Substitutions in a nanobody against an epoxide hydrolase

The target is an epoxide hydrolase from the Terrabacteria group: MTTTEEFMSALQNAESSKDPSGLVALHAGDVTLSNLTSKTWKGTEGAQEFWERYLGDFETIHSEFTHHHESGGQGVMEWNAKGKLKNGDDIEYRGVSIIEIKDGKVGAFRTYYDSAAFVNPAQD

The starting nanobody, numbered sequentially along its chain, is: EVQLVESGGGLVQAGESLRLSCAASGSTSDLFLWGWYRQPPGKQREGVAAILESDIVGYAESVKGRFAISKANAKNTVYLQMNSLRPEDTAVYYCKVVDVYGKYWGQGTQVTVSS

Predicted structure:
């Protein structure tokens, strides 16, 4: 399995179990993580916080990876995510995530997604 | 119960900026989603921006790149920075917050962008 395939599997396991420990273990000690804000999470503690808070937004969440490619020390993953927010409202959105690979571990994580899904008035 | 107070609306010229604020009070410890919605004249209310406790953010396509949502957890306050305003952004802007018990709306603040 490639590092990207390991990451995808560990993410799905974290989503189903609500335990990000296996996913966090794939991150380098100096990892950086970012999403669509200007905030950057750093290090093992940052990775733990990032994934715990991600999982905590949802009652349920599942990512289906529809395409991925790993080349040149970089993994790119296309996905659809479906689940429920903490209050039970349905959420479905899609995006792309990128990992930079360092010595077989995730050295950076960046994610880009269809952010309009989180402001959809149909959930009102 | 959660109460919301919006501020920062007004009249501006196209291309200018405004910053909206929404302060939440009451039983705020379980809030997990903070949002801004707007109702343009003669139209239905539409979503503008949202931010979750995890800093997951969402934007409507019409405002992406121009608007930025942020929150100050210590103040129970969410902000909407609106840059490069257009006449089409004219609307009453509403703050919304969500917890596991309910959805709570502010009274609205008028934003008017003249050309």
């Amino acid at each position: 399995m490639t590092t990207t395939e390991e990451f995808m599997s560990a993410l799905q396991n974290a989503e189903s179990s609500k335990d990000p420990s296996g996913l966090v273990a794939l991150h380098a000690g100096d990892v950086t993580l970012s999403n669509l804000t200007s905030k950057t999470w750093k290090g093992t503690e940052g990775a733990q916080e990032f994934w715990e808070r991600y999982l905590g937004d949802f009652e349920t969440i599942h990512s289906e990876f529809t395409h991925h490619h790993e080349s040149g020390g970089q993994g790119v993953m296309e996905w659809n995510a479906k689940g429920k927010l903490k209050n039970g409202d349905d959420i479905e959105y899609r995006g792309v995530s990128i990992i930079e690979i360092k010595d077989g571990k995730v050295g950076a994580f960046r994610t880009y997604y269809d952010s309009a899904a989180f402001v959809n008035p149909a959930q009102d | 119960e959660v109460q919301l107070v919006e501020s920062g609306g007004g009249l501006v010229q196209a291309g200018e900026s405004l910053r909206l604020s929404c302060a939440a009070s009451g039983s705020t410890s379980d809030l997990f989603l903070w949002g801004w919605y707007r109702q343009p004249p003669g139209k239905q209310r539409e979503g503008v921006a949202a931010i979750l406790e995890s800093d997951i953010v969402g934007y409507a396509e019409s405002v992406k790149g121009r608007f930025a949502i942020s929150k100050a957890n210590a103040k129970n306050t969410v902000y909407l920075q609106m840059n490069s305003l257009r006449p089409e952004d004219t609307a009453v802007y509403y703050c919304k917050v969500v917890d596991v018990y309910g959805k709570y709306w502010g009274q609205g603040t008028q934003v008017t962008v003249s050309s």

All structures and outcomes here are computed predictions, not experimental measurements.

1. After V98L in CDR3, how well is the nanobody predicted to bind? Probably less well than before, so the starting design remains the parent sequence, the best so far. Valine rests against the target's loop residue N87, whereas the longer leucine only grazes it. The binder's Y37 and R45 gain contact with target A122, but its K103 loses a salt bridge to target D89. The extra bulk may shift how CDR3 sits.

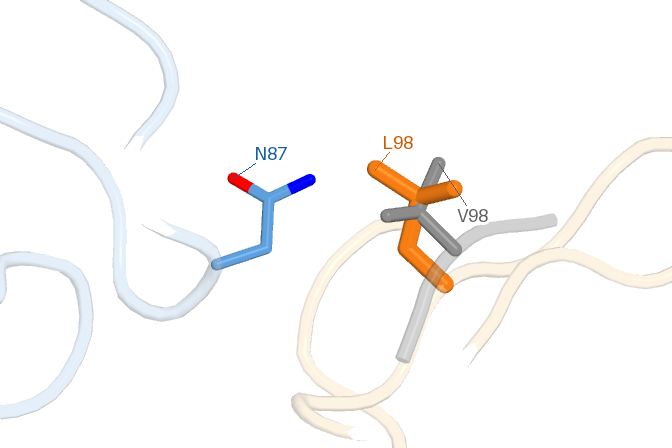
V98L beside target N87, with the old side chain in gray, the new one in orange and the target's residues in blue. These views use one predicted model apiece and draw its polar contacts as dashes; the text counts only contacts that most of the models share.

2. True or false: a candidate with G102N in CDR3 would outperform the parent sequence in predicted binding. True, it would, and N102 is carried forward. Neither glycine nor asparagine makes lasting contact with the target, so the interface does not explain the gain. Asparagine is less flexible and might steady the loop, but that is conjecture.

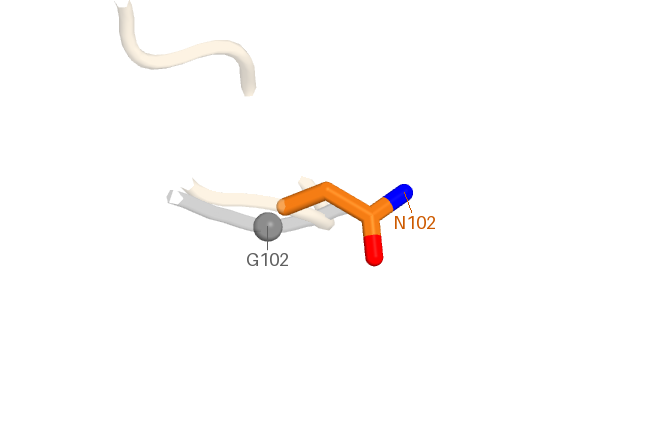
G102N, with no target residue near enough to be drawn.

3. Is F32Y in CDR1, together with D55L in CDR2, expected to enhance or reduce affinity? It is expected to reduce it, and the pair is dropped. Tyrosine keeps phenylalanine's packing against target L85, K86 and N87 and adds hydrogen bonding to N87. Leucine replaces aspartate's salt bridge to target K39 with nonpolar contact, while still lying against W41 and bonding through its backbone to N35. New hydrogen bonds do not guarantee a better design, though this candidate cannot tell us which substitution is responsible.

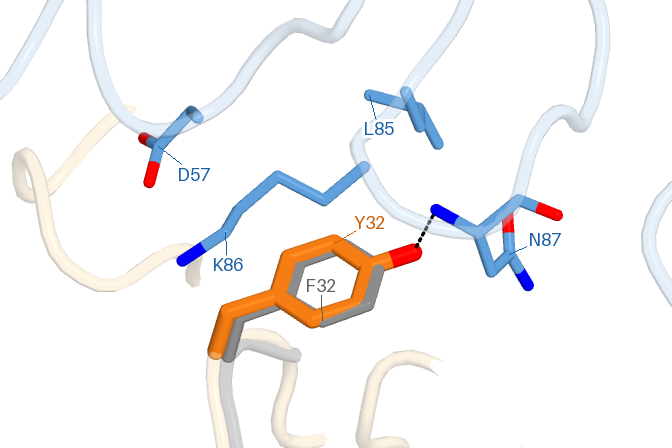
F32Y among target D57, L85, K86 and N87.

4. With D55E and G58R, both in CDR2, how well should the binder bind? Probably far less well, and the parent sequence stays. Beforehand, D55 engages target N35, K39 and W41, and G58 lies lightly against the helix bearing target S115, F118 and V119. The candidate has no reliably predicted placement on the target. Arginine may be too large for glycine's space, but the longer acid at 55 could also contribute.

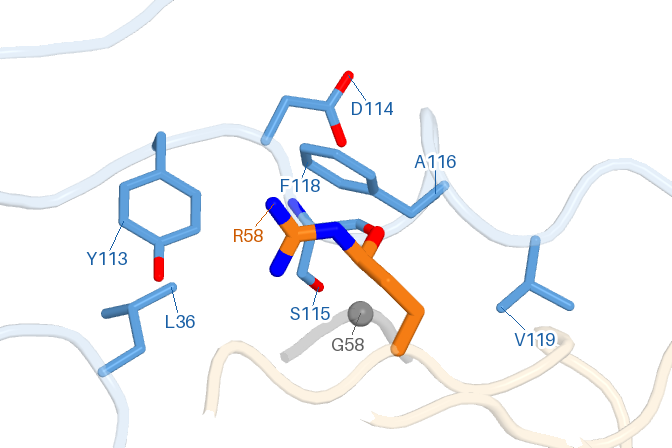
G58R near target Y113, S115, F118 and V119.

5. True or false: G58A alone would beat the parent sequence in modelled binding. False, it would fall far behind, and it is discarded. Glycine's light contact with target S115, F118 and V119 gives way to a complex that cannot be modelled with confidence. Since alanine adds only a methyl group, we can infer that there is no room for a side chain, or that the backbone needs a shape that glycine adopts most easily.

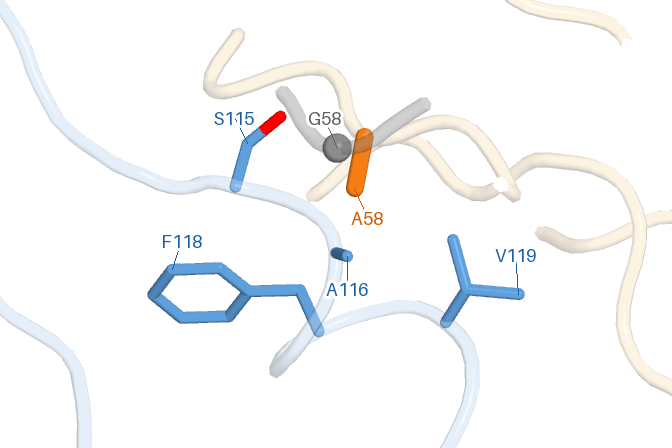
G58A beside target S115, A116, F118 and V119.

6. Would we expect L52F in CDR2 to raise affinity or lower it? We would expect a sharp fall, so leucine stays. Leucine sits against the target's helical residues D57 and F118, and phenylalanine keeps these partners while also reaching L85. The contacts alone do not account for the loss, although a broad, rigid ring may fit poorly where leucine fits snugly.

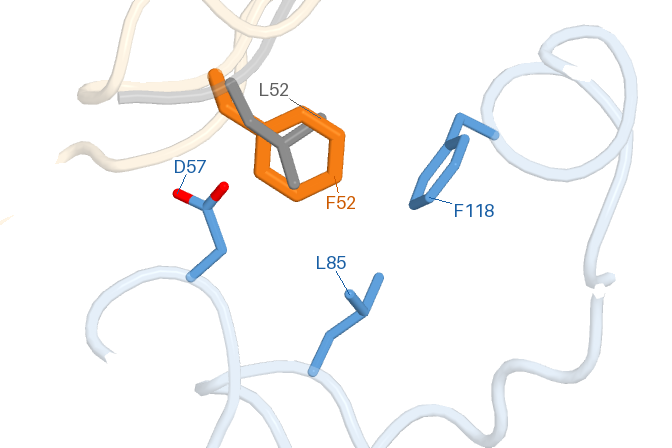
L52F among target D57, L85 and F118.

7. After G58S, how does predicted binding compare? It is probably much weaker, and glycine is retained. Where glycine brushes target S115, F118 and V119, serine leaves the binder with no dependable placement. A small polar side chain fares as poorly as a small nonpolar one, which suggests that the constraint is space or backbone geometry.

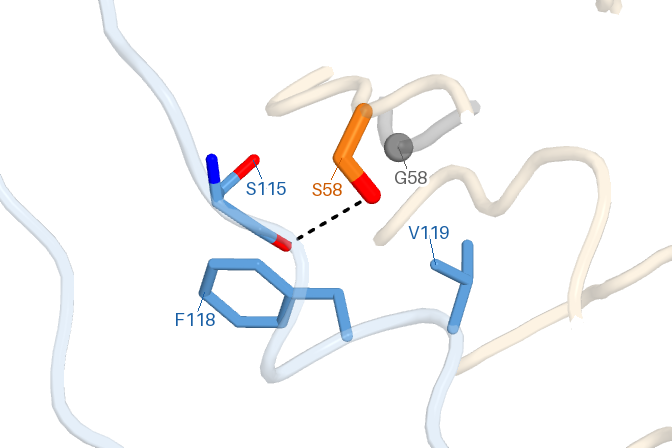
G58S beside target S115, F118 and V119.

8. True or false: L33V in CDR1 with V98T in CDR3 would outperform the parent sequence in predicted binding. False, it would underperform badly, and neither is kept. The shorter valine at 33 loses leucine's faint contact with target L85. At 98, threonine only skims target N87, as valine does in the current parent sequence, and the binder's F32 gains contact with target D57. These small changes hardly explain so large a loss; either substitution might disturb the nanobody's own packing.

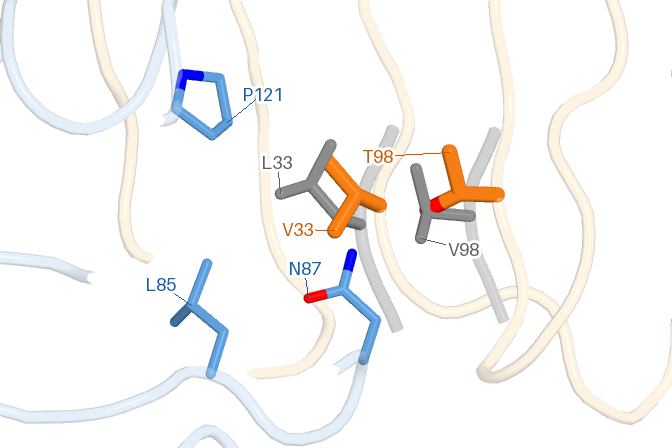
L33V and V98T with target L85, N87 and P121.

9. Is E53Q with D55L, both in CDR2, expected to be affinity-enhancing or affinity-reducing? It is expected to be enhancing, and both join the parent sequence. Glutamine keeps the backbone hydrogen bond to target R53 and adds bonds to that residue's backbone and to target D57, while the binder's S54 loses its backbone bond to D57. Leucine again gives up the salt bridge and lies against target K39 and W41, keeping its backbone bond to N35. A neutral amide plausibly suits the acidic D57 better than glutamate does, and leucine suits tryptophan's ring and lysine's hydrocarbon stem. Neither substitution is tested alone, so the credit belongs to the pair.

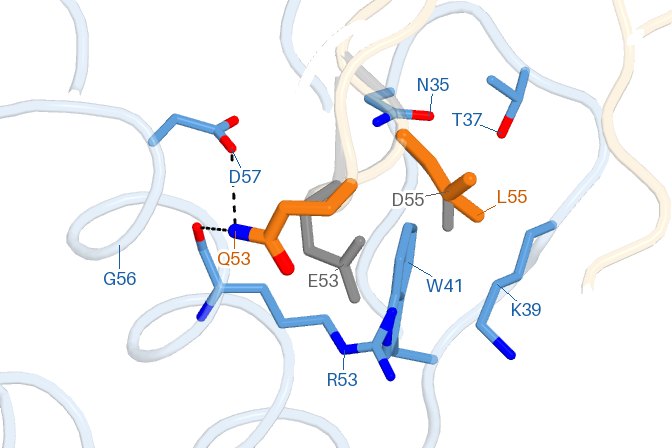
E53Q and D55L with target N35, K39, W41, R53 and D57.

10. After V57P in CDR2, how well is the binder expected to bind? Probably far less well, so valine remains. Proline still rests on target L36 and T37, but valine's backbone hydrogen bond to the target's strand residue Y113 is gone, and proline has no amide hydrogen to donate. The disturbance seems to spread: the binder's L55 loses its bond to target N35, and its Q53 loses those to target D57 and the R53 backbone. Binder S54 regains its backbone bond to D57.

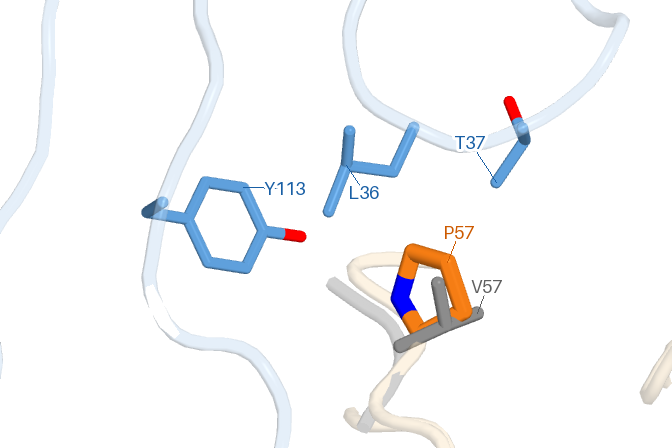
V57P beside target L36, T37 and Y113.

11. True or false: L55R with I56V in CDR2 would surpass the parent sequence in computed binding. False, it would trail far behind, and both are dropped. Arginine loses leucine's contacts with target N35, K39 and W41 and puts a positive charge near target R53. Valine still meets target Y113 and F118 but, being shorter than isoleucine, misses F58. Binder K96 gains a salt bridge to target D124, while F32 leaves target L85 and Q53 loses its bonds to target D57 and the R53 backbone. Charge repulsion and an underfilled aromatic pocket are both plausible causes.

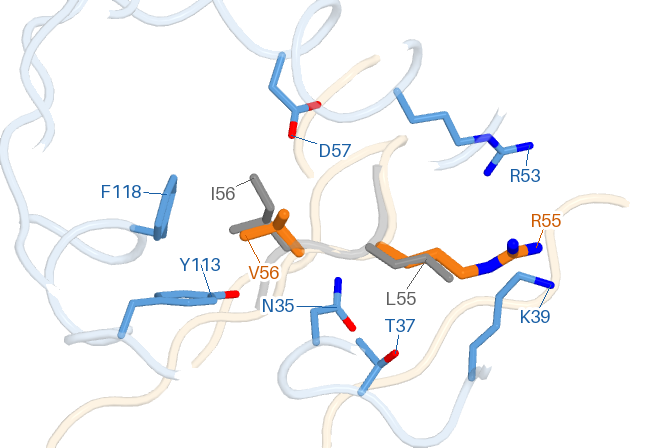
L55R and I56V with target N35, K39, R53, Y113 and F118.

12. Should Y59A in CDR2 enhance or reduce predicted affinity? It should reduce it greatly, so tyrosine is kept. The backbone hydrogen bond to target S115 survives the removal of the ring. Farther away, binder Q53 loses its bonds to target D57 and the R53 backbone, and binder S54 bonds to D57 through its backbone instead. The ring may therefore matter indirectly, by supporting the shape of CDR2.

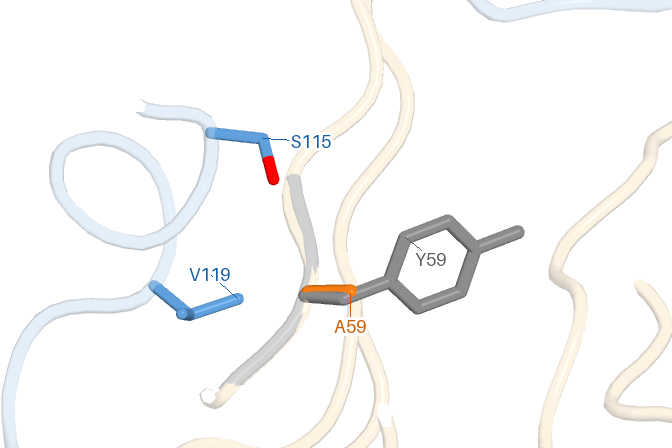
Y59A beside target S115 and V119.

13. With I56P in CDR2 and K103F in CDR3, how well is binding expected to hold? Probably far less well than before, and the parent sequence stands. Isoleucine nestles among target F58, Y113 and F118, and lysine pairs with target D89, but the candidate yields no trustworthy bound arrangement. Proline constrains the backbone and phenylalanine cannot form a salt bridge, so either could be responsible.

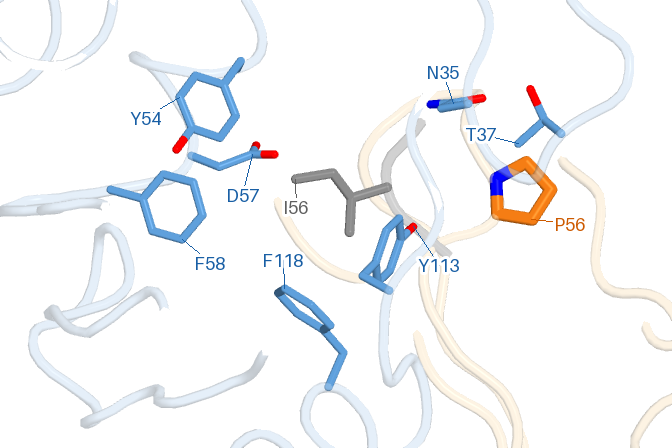
I56P, laid onto the parent sequence's pose, near target F58, Y113 and F118.

14. True or false: Y59N in CDR2 with K103T in CDR3 would outdo the parent sequence in predicted binding. False, it would do far worse, and neither is adopted. Asparagine keeps the backbone bond to target S115, while threonine loses lysine's salt bridge to target D89 and merely brushes Q123. The binder's Q53 and S54 switch bonds as they do with Y59A, and its L55 also loses the bond to target N35. This fits a supporting role for the tyrosine ring, though the lost charge pair may add to the cost.

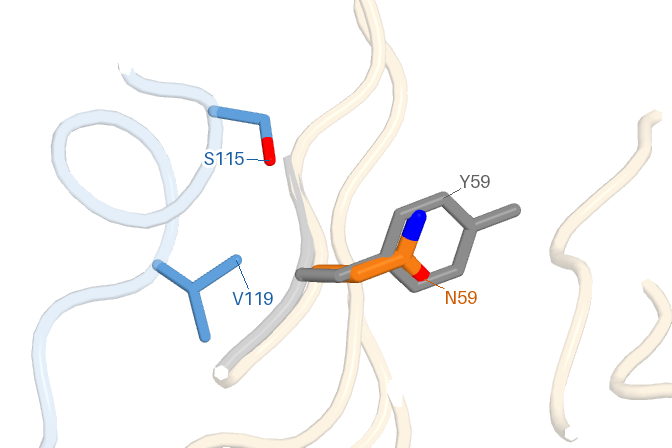
Y59N beside target S115 and V119.

15. Is V100T in CDR3 expected to be affinity-enhancing or affinity-reducing? It is expected to be enhancing, and T100 enters the parent sequence. Both side chains make only glancing contact with target K86 and N87, so no new interaction explains the gain. Threonine has nearly valine's shape, and its hydroxyl may be more comfortable beside this polar loop.

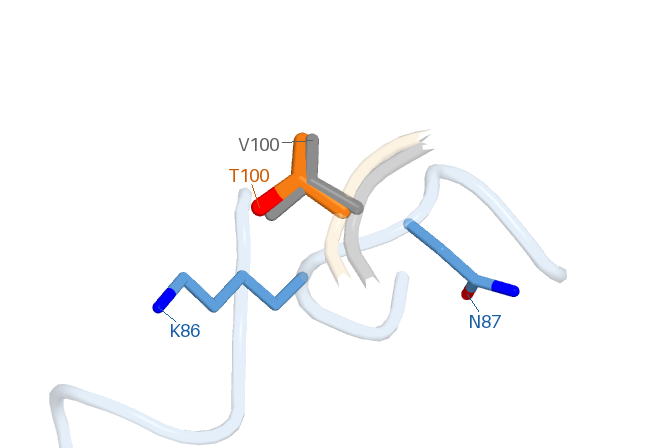
V100T beside target K86 and N87.

16. After F32M in CDR1, how well is the nanobody predicted to bind? Probably much less well, so phenylalanine stays. Methionine keeps contact with target K86 and N87 but loses L85. Once more, binder Q53 gives up its bonds to target D57 and the R53 backbone as binder S54 gains a backbone bond to D57. A flexible chain apparently fills this site less well than the phenyl ring.

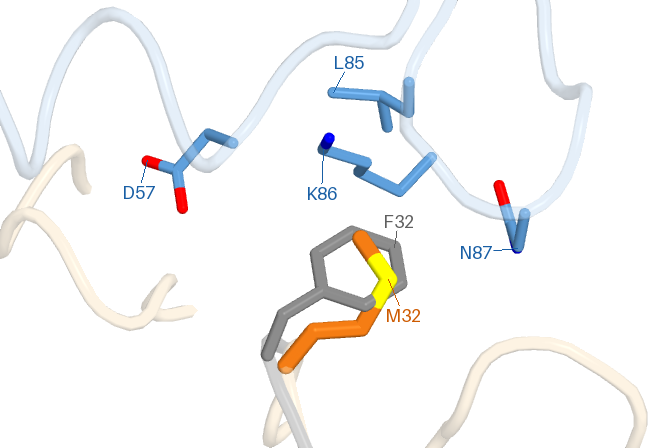
F32M among target D57, L85, K86 and N87.

The best design overall carries E53Q, D55L, V100T and G102N, has a confidently modelled interface, and is predicted to bind far better than the starting nanobody: EVQLVESGGGLVQAGESLRLSCAASGSTSDLFLWGWYRQPPGKQREGVAAILQSLIVGYAESVKGRFAISKANAKNTVYLQMNSLRPEDTAVYYCKVVDTYNKYWGQGTQVTVSS

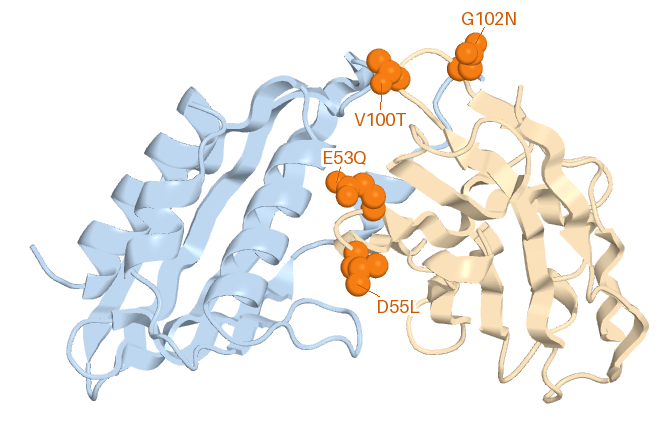
The whole final complex, with the target in pale blue, the binder in pale orange and the side chains that differ from the start as orange spheres.

What, then, does this target want from a binder? The predictions favor an interface carried mainly by CDR2, with closely fitted hydrophobic side chains: L52 against target D57 and F118, I56 among target F58, Y113 and F118, and V57 on target L36 and T37. They favor the neutral pair Q53 and L55, with glutamine hydrogen bonding to target R53 and D57, as neighboring S54 does to D57, and leucine lying against target K39 and W41. The backbone at binder positions 55, 57 and 59 should stay available to bond with target N35, Y113 and S115, with glycine at 58 and tyrosine at 59.

Outside CDR2, the predictions favor phenylalanine at 32 against target L85, K86 and N87, valine at 98 against N87, and lysines at 96 and 103 facing the target's acidic D124 and D89. Small polar residues are preferred at 100 and 102, for reasons the contacts leave open. The predictions argue against even a small side chain at 58, proline at 57, extra bulk at 52 or 98, and loss of the ring at 32 or 59. Arginine at 55, shortening or proline at 56, and removal of the charge at 103 also look risky, although each is seen only alongside another substitution.